Designing a minibinder against leucine-responsive regulatory protein

The target was the leucine-responsive regulatory protein from Pseudomonadota.

Target sequence: MTMLDNYDHKILKLLQSDGRMTITELSNQIGLSKTPCLNRVRKLETKGYIRGYRALINHDLVNDNHIAFVQIKMDNTKTQALNAFNAAIMEIPEVVQCHMIASHFDYLLKVRTNNMESYRKVLGEKISALPHVQSSSTFVVMEEVKSYT

Starting binder sequence: SNPEDEFVDDVEAKYKAIKAEDKDPKMQRIIELFYMSLTFLGVNYLKEGKTLDEYAKEARIILDKFLARWGKKGKRSFIRLYFLMLEAYAKKQ

Co-folded model of the target and the binder:
Amino acid sequence: MTMLDNYDHKILKLLQSDGRMTITELSNQIGLSKTPCLNRVRKLETKGYIRGYRALINHDLVNDNHIAFVQIKMDNTKTQALNAFNAAIMEIPEVVQCHMIASHFDYLLKVRTNNMESYRKVLGEKISALPHVQSSSTFVVMEEVKSYT
Amino acid sequence: SNPEDEFVDDVEAKYKAIKAEDKDPKMQRIIELFYMSLTFLGVNYLKEGKTLDEYAKEARIILDKFLARWGKKGKRSFIRLYFLMLEAYAKKQ
Repeated sequence: MTMLDNYDHKILKLLQSDGRMTITELSNQIGLSKTPCLNRVRKLETKGYIRGYRALINHDLVNDNHIAFVQIKMDNTKTQALNAFNAAIMEIPEVVQCHMIASHFDYLLKVRTNNMESYRKVLGEKISALPHVQSSSTFVVMEEVKSYT
Repeated sequence: SNPEDEFVDDVEAKYKAIKAEDKDPKMQRIIELFYMSLTFLGVNYLKEGKTLDEYAKEARIILDKFLARWGKKGKRSFIRLYFLMLEAYAKKQ
């Protein structure tokens, strides 16, 4: 297994903070010329250390700032049921995070919608239709105090 | 329909009236978050067979958080909604 060196870690840290940083800016900050810096960034991308780039959206300004966390209890947790749920959850764009939880409930979803009405539709039509869901519990977010995404 | 849908249906018109009395769009959004929190607490608790006392206790915790954060402007609306939701929950016992 190839270990990341100090330059690679600096690149990851800088791009995590500013994904639009140019190769010129990156190379200057880490102390490499442009070509070796570019080659390192390309390697990090092709090897999967960098999975992609995304804009950070100001959801207050675009009026889609309703967040709910949803606890899911499955009727069983056998591999086939988990695989079916995992595949189905990928088709719900309003679900922006999904974590399998080591607890008495099985999944925690982060759901982003425009308002309560749209959330009720997503819950009733999409989340409730997920395979093997026994029950769900909604926890409304009062305020998003800190978020990288 | 089920008791959860009836619970939501019973309060929706009065909630909208309370929200509309506040002309500040930012406060309307906060009022909606509070209503949504108490609504889904109620839906979950009706499914679990929780008592009115259990609902009121947890709903009061939510009320106190909203009062601490936005009570300066929202106190009247939050308190009215809290009692509206308690009344609606009691009808489903």

All structures and binding effects described here were computed, not measured.

Round 1 tested S1D in the starting design, which served as the first parent sequence. The binder's Ser1 sat in a loop and had no lasting contact with the target. Predicted binding was about the same. Aspartate found no steady partner either, which probably explains why the added charge mattered so little, and the substitution was not kept.

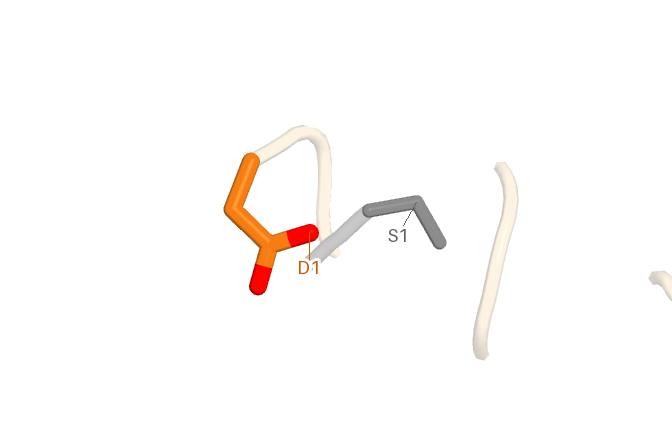
S1D, with the old binder laid onto the new pose, the old side chain gray and the new one orange; target residues, blue in these close-ups, are too distant to appear. The close-ups each come from a single predicted structure, whose polar contacts are dashed; only those that persist from model to model count as bonds in the text.

Round 2 tried M36L+F40T in the binder's second helix. Met36 lay against the target's Met116, Tyr119 and Val140, and Phe40 against the target's Tyr119, Arg120, Leu123 and Thr138. The pair was predicted to bind about as well as the parent sequence, which stayed in place. Leu36 touched target His66, Met116 and Tyr119, while Thr40 hydrogen-bonded to Tyr119 and met Thr138 and Val140. The new polar bond may have offset the loss of the aromatic ring.

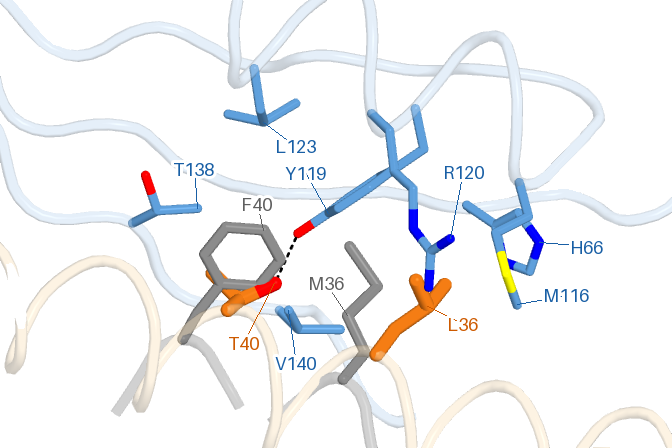
M36L+F40T beside target His66, Met116, Tyr119, Arg120, Leu123, Thr138 and Val140.

Round 3 made R29H+W70R. Arg29, in the second helix, hydrogen-bonded to target Asn65, and Trp70, in the third, rested on target Met142. Modelled binding hardly changed, and neither substitution was retained. His29 preserved the hydrogen bond and leaned on target Asn65 and His66, whereas Arg70 only grazed Met142 and Glu143. Either both positions were tolerant or a gain at one hid a loss at the other.

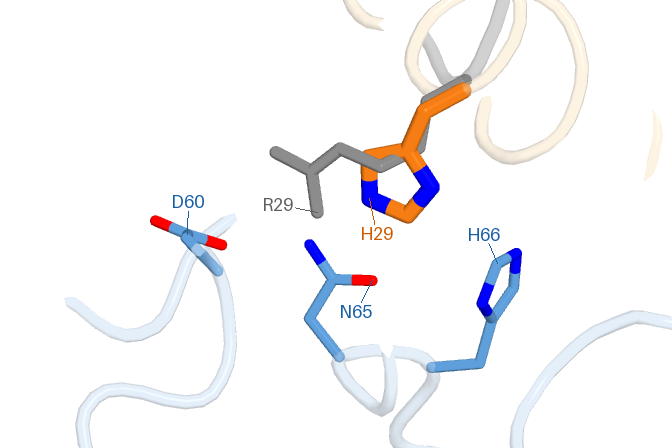
R29H beside target Asp60, Asn65 and His66.

Round 4 introduced M36I alone, replacing the methionine that touched target Met116, Tyr119 and Val140. The variant was predicted to bind worse and was dropped. It could not be placed reliably on the target, leaving no contacts to interpret. Isoleucine is hydrophobic like methionine and leucine, but it branches right next to the backbone, and that stiffer shape may have fitted this site poorly.

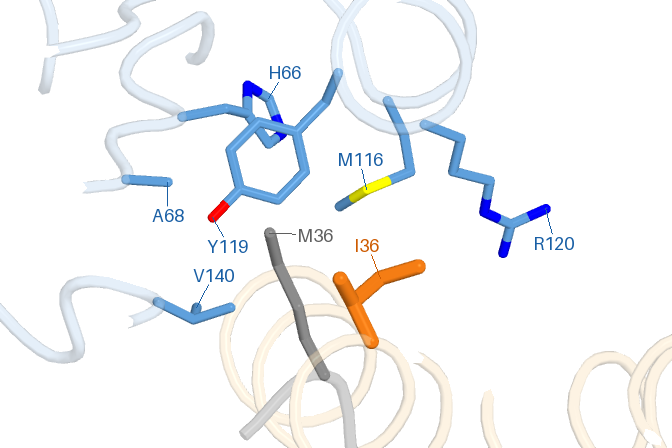
M36I among target His66, Ala68, Met116, Tyr119, Arg120 and Val140.

Round 5 combined F7Y+N44D. Phe7, in the first helix, had no steady target partner, while Asn44, in the second, touched Ser137 on a target strand. This design was predicted to bind better and became the parent sequence. Asp44 stayed against Ser137 and added a hydrogen bond to it, while Tyr7 still made no lasting contact. A carboxylate is a good hydrogen-bond acceptor, so Asp44 offers the more obvious explanation, although neither substitution was tested alone.

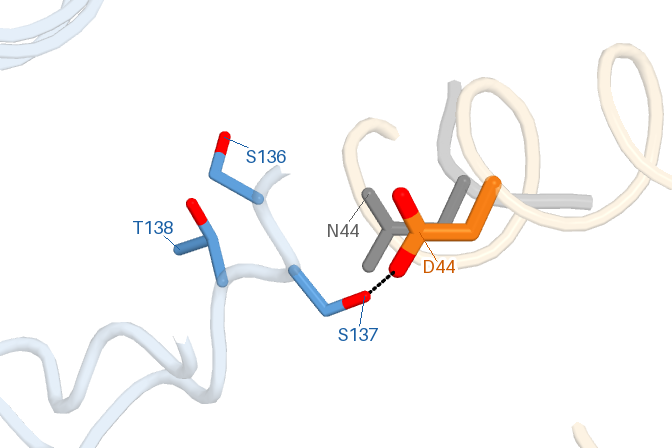
N44D beside target Ser136, Ser137 and Thr138.

Round 6 tested E32R+F66Y. Glu32, in the second helix, hydrogen-bonded to target His66 and to the backbone of target Met116, and also nestled against that methionine. Phe66, in the binder's third helix, lay on target Met142. The pair was predicted to bind far worse and was discarded. Arg32 still bonded to target His66 and gained a salt bridge to Asp64, and the binder's Tyr66 stayed on Met142. However, position 32 lost its hold on Met116, and the binder's Asp44 lost its hydrogen bond. Arginine cannot stand in for glutamate as an acceptor, which may have outweighed the new salt bridge.

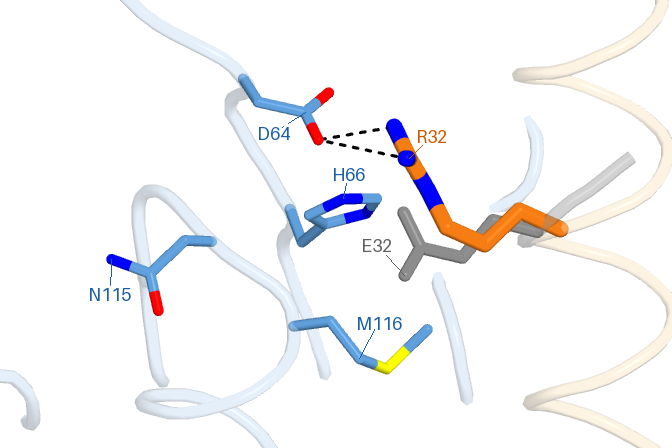
E32R beside target Asp64, His66, Asn115 and Met116.

In round 7 the substitutions were E12D+E32H. Glu12, in the first helix, formed a salt bridge with target Arg120, and Glu32 held target His66 and Met116. Predicted binding was far worse, so the parent sequence stood. Asp12 maintained the salt bridge, but His32 merely touched Met116, making neither of glutamate's hydrogen bonds, and the bond from binder Asp44 to target Ser137 vanished again. This cast suspicion on position 32 without isolating it.

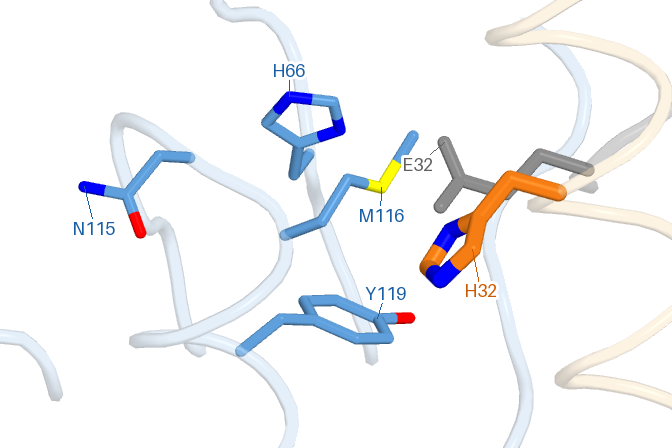
E32H beside target His66, Asn115, Met116 and Tyr119.

Round 8 made S37L in the second helix, where the small serine sat against target Val140. The design was predicted to bind far worse and was set aside. No dependable bound arrangement emerged. Although leucine would seem a natural neighbour for valine, there may simply have been no room for it.

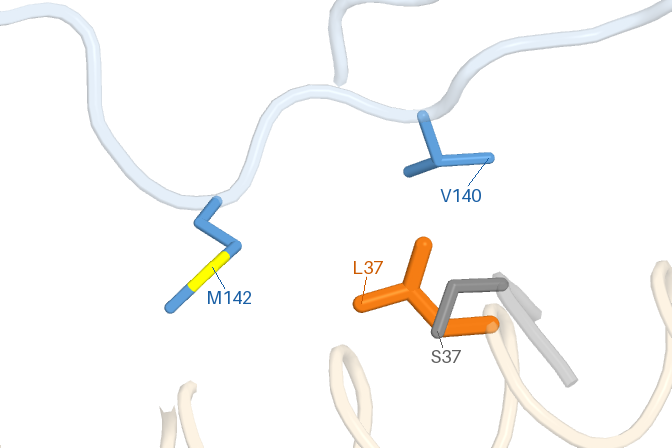
S37L beside target Val140 and Met142.

Round 9 tried K65M+R69Y in the third helix. Lys65 lay along target Met142, and Arg69 formed a salt bridge with target Glu143. The variant was predicted to bind much like the parent sequence and was not adopted. Met65 kept the Met142 contact, while Tyr69 gave up the salt bridge and only brushed Met142. The binder's Glu32 also lost its bond to target His66, suggesting that neither polar link was indispensable.

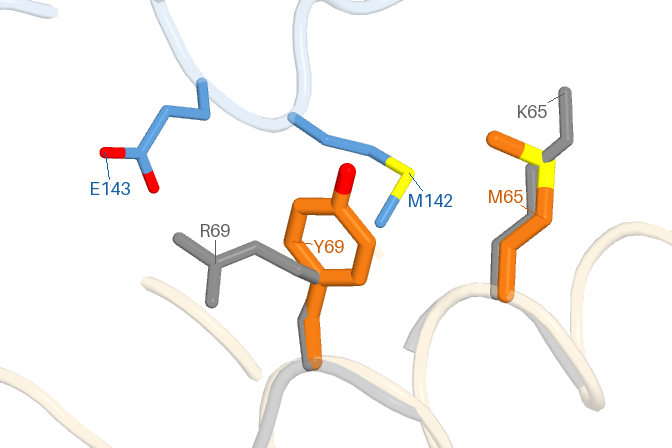
K65M+R69Y beside target Met142 and Glu143.

Round 10 paired M36V+F40Y. In the parent sequence, Met36 touched target Met116, Tyr119 and Val140, and Phe40 touched target Tyr119, Leu123 and Thr138. The combination was predicted to bind far worse and was rejected. Its position on the target was too uncertain to yield contacts. Valine shares isoleucine's branch near the backbone and is shorter still, so it may have filled the methionine site badly, but this round alone could not separate the two substitutions.

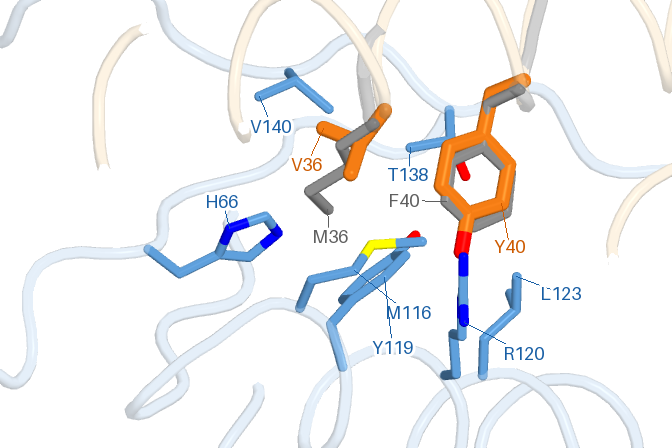
M36V+F40Y among target His66, Met116, Tyr119, Arg120, Leu123, Thr138 and Val140.

Round 11 tested F40S+D44Y, replacing the ring that met target Tyr119, Leu123 and Thr138 and the aspartate bonded to target Ser137. Computed binding was worse, and the pair was not kept. The binder shifted on the target, with Ser40 reaching only Thr138 and Tyr44 lying against Ser136 and Ser137 without the hydrogen bond. Unlike threonine in round 2, serine made no bond to Tyr119 in exchange for the missing ring, so losses at both positions could have contributed.

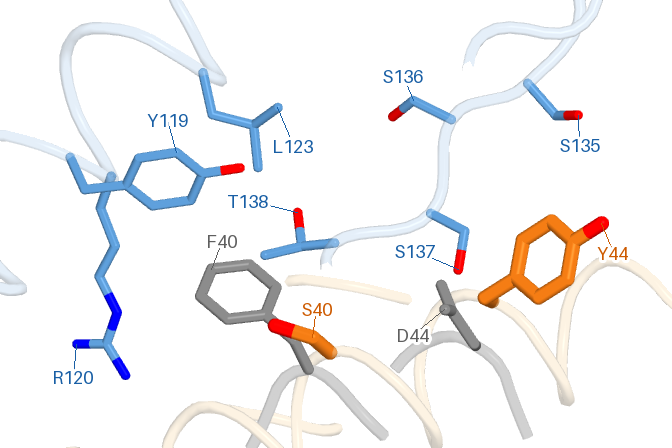
F40S+D44Y beside target Tyr119, Arg120, Leu123 and Ser135 through Thr138.

Round 12 made E12S, replacing the glutamate paired with target Arg120. Predicted binding was essentially unchanged, as was the parent sequence. Ser12 had no lasting target contact, but the binder's Asp5 formed a salt bridge with Arg120. Another acidic residue could apparently take over the job.

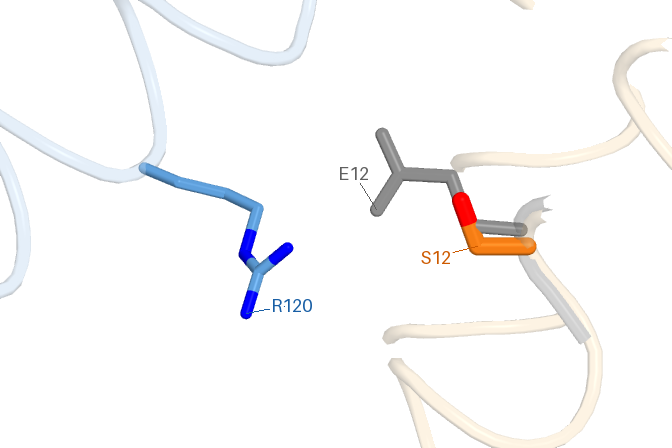
E12S beside target Arg120.

Round 13 brought L33V+M36Y to the second helix. Leu33 touched target His66 and Val140, and Met36 touched target Met116, Tyr119 and Val140. The design was predicted to bind worse and was dropped. Val33 retained only Val140, while Tyr36 met Met116 and Arg120 but left Tyr119 and Val140. The binder's Tyr35 and Ser37 lost contacts too. A rigid ring may have been unable to settle where methionine did, though the shorter residue at 33 could share the blame.

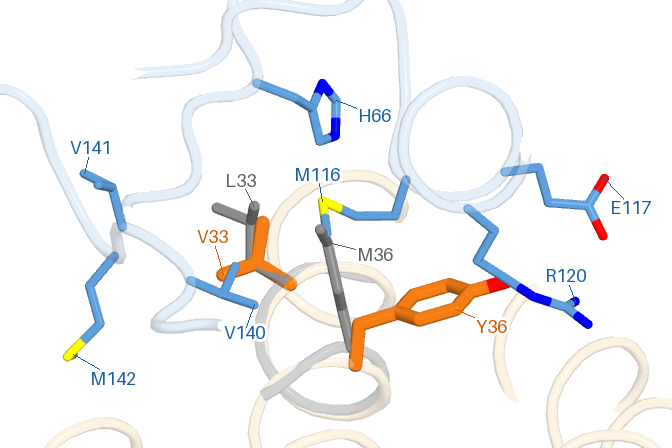
L33V+M36Y among target residues including His66, Met116, Arg120 and Val140.

Round 14 tried E32T+M36K. Glu32 supplied hydrogen bonds to target His66 and the Met116 backbone, while Met36 covered target Met116, Tyr119 and Val140. The variant was predicted to bind far worse and went no further. With no trustworthy bound structure, the reason is conjecture: threonine was probably too short to replace glutamate, and lysine would have brought a charge into a largely hydrophobic patch.

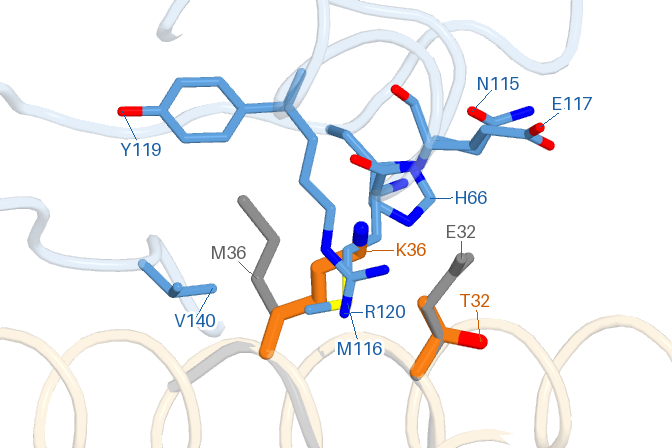
E32T+M36K laid onto the earlier design's pose, with target residues including His66, Met116, Tyr119 and Val140.

Round 15 tested F40Y alone, at the phenylalanine resting on target Tyr119, Leu123 and Thr138. It was predicted to bind better and was carried into the parent sequence. Tyr40 touched the same three residues, so the contacts did not explain the gain, though a ring with a polar tip may suit this partly polar surface. The result also suggested that the loss in round 10 came from M36V, alone or in combination, and had masked a useful substitution.

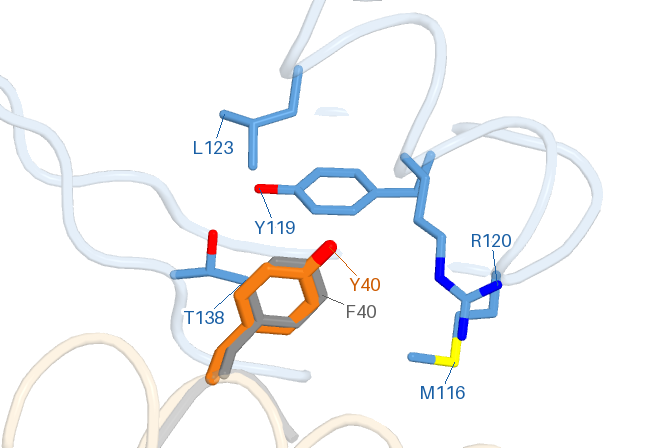
F40Y beside target Met116, Tyr119, Arg120, Leu123 and Thr138.

Round 16 combined E12K+Y40F. Glu12 formed its salt bridge with target Arg120, and Tyr40 lay on target Tyr119, Leu123 and Thr138. The pair was predicted to bind worse, leaving the parent sequence as it was. Phe40 kept the same neighbours, while Lys12 put a positive charge close to Arg120. Repulsion was a plausible cost, but undoing the previous round's gain could also account for the decline.

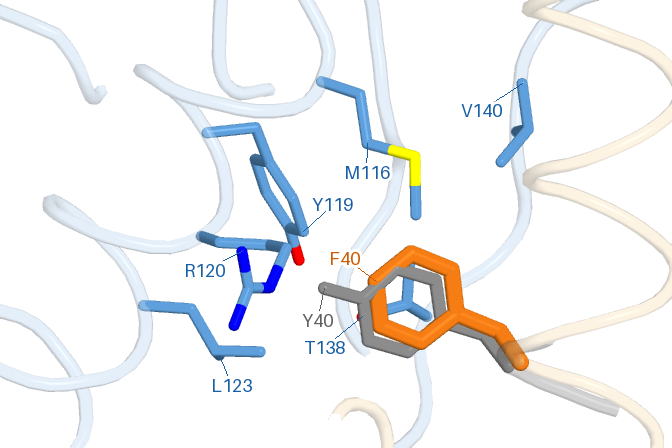
Y40F beside target Met116, Tyr119, Arg120, Leu123, Thr138 and Val140.

Round 17 made I62V+F66W in the third helix. Ile62 had no steady contact with the target, and Phe66 rested on target Met142. Predicted binding was better, and both substitutions joined the parent sequence. Trp66 stayed on Met142, and Val62 remained without a target partner. Elsewhere, the binder's Asn2 gained contact with target Leu123 and Gly124, and its Asp5 with Arg120, while its Arg29 let go of Asn65. The broader ring may have covered Met142 better, or the pair may have subtly adjusted how the helices sat together.

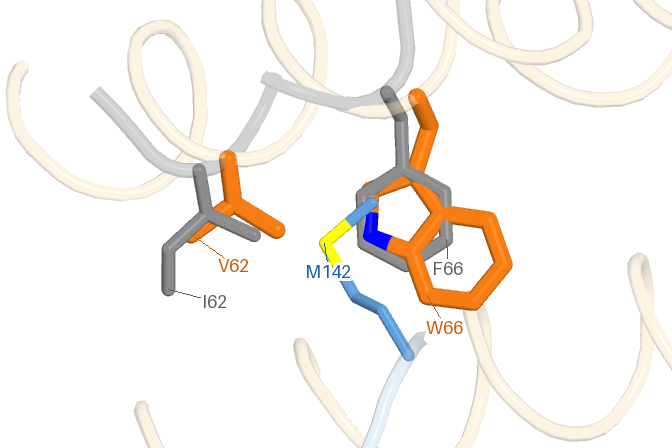
I62V+F66W with target Met142.

Round 18 tested Y40F by itself, removing the hydroxyl from the ring that touched target Tyr119, Leu123 and Thr138. The variant was predicted to bind worse, so tyrosine stayed. Phe40 met the same three residues, but the binder's Asn2 lost target Leu123 and Gly124, and its Asp9 lost a salt bridge to Arg120. Single substitutions in both directions now favored the hydroxyl, perhaps through an effect on how the whole binder was seated.

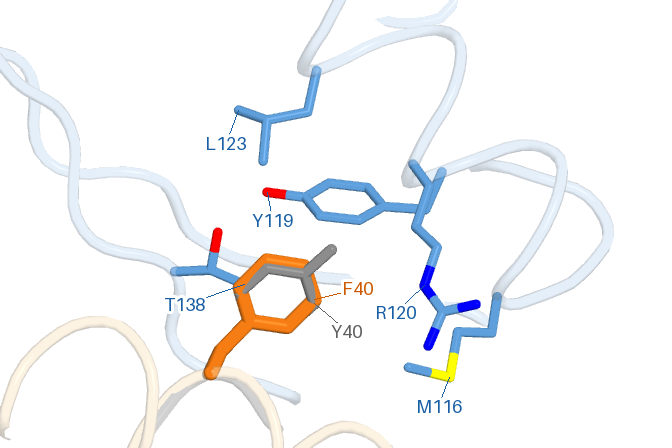
Y40F beside target Met116, Tyr119, Arg120, Leu123 and Thr138.

The best design overall came from round 17 and carried F7Y+F40Y+N44D+I62V+F66W. It was predicted to bind far better than the starting design, and its interface was modelled with confidence.

Final binder sequence: SNPEDEYVDDVEAKYKAIKAEDKDPKMQRIIELFYMSLTYLGVDYLKEGKTLDEYAKEARIVLDKWLARWGKKGKRSFIRLYFLMLEAYAKKQ

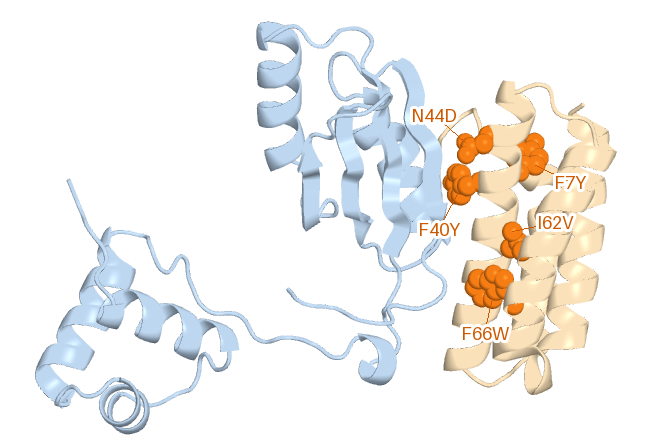
The final complex, with the target pale blue, the binder pale orange and the side chains that differ from the start shown as orange spheres.

For this target, the predictions favor a binder whose second helix covers the surface around target Met116, Tyr119 and Val140. Binder position 36 appears to need a flexible hydrophobic side chain such as methionine, with leucine tolerated in one pairing. Tyrosine is preferred over phenylalanine at 40, and small serine over leucine at 37. Hydrogen-bond acceptors flank this core, with binder Glu32 reaching the backbone of target Met116 and binder Asp44 reaching target Ser137, though the evidence for both came from paired substitutions.

On either side, the predictions favor acidic residues at binder positions 5, 9 and 12 around target Arg120, and a large aromatic residue at binder position 66 against target Met142, where tryptophan did best in company with Val62. Binder positions 1, 29, 65, 69 and 70 tolerated the changes tried. The clearest things to avoid are isoleucine at 36 and leucine at 37. Paired substitutions also argue against valine, tyrosine or lysine at 36, against replacing Glu32 and, less firmly, against placing a positive charge beside the target's Arg120.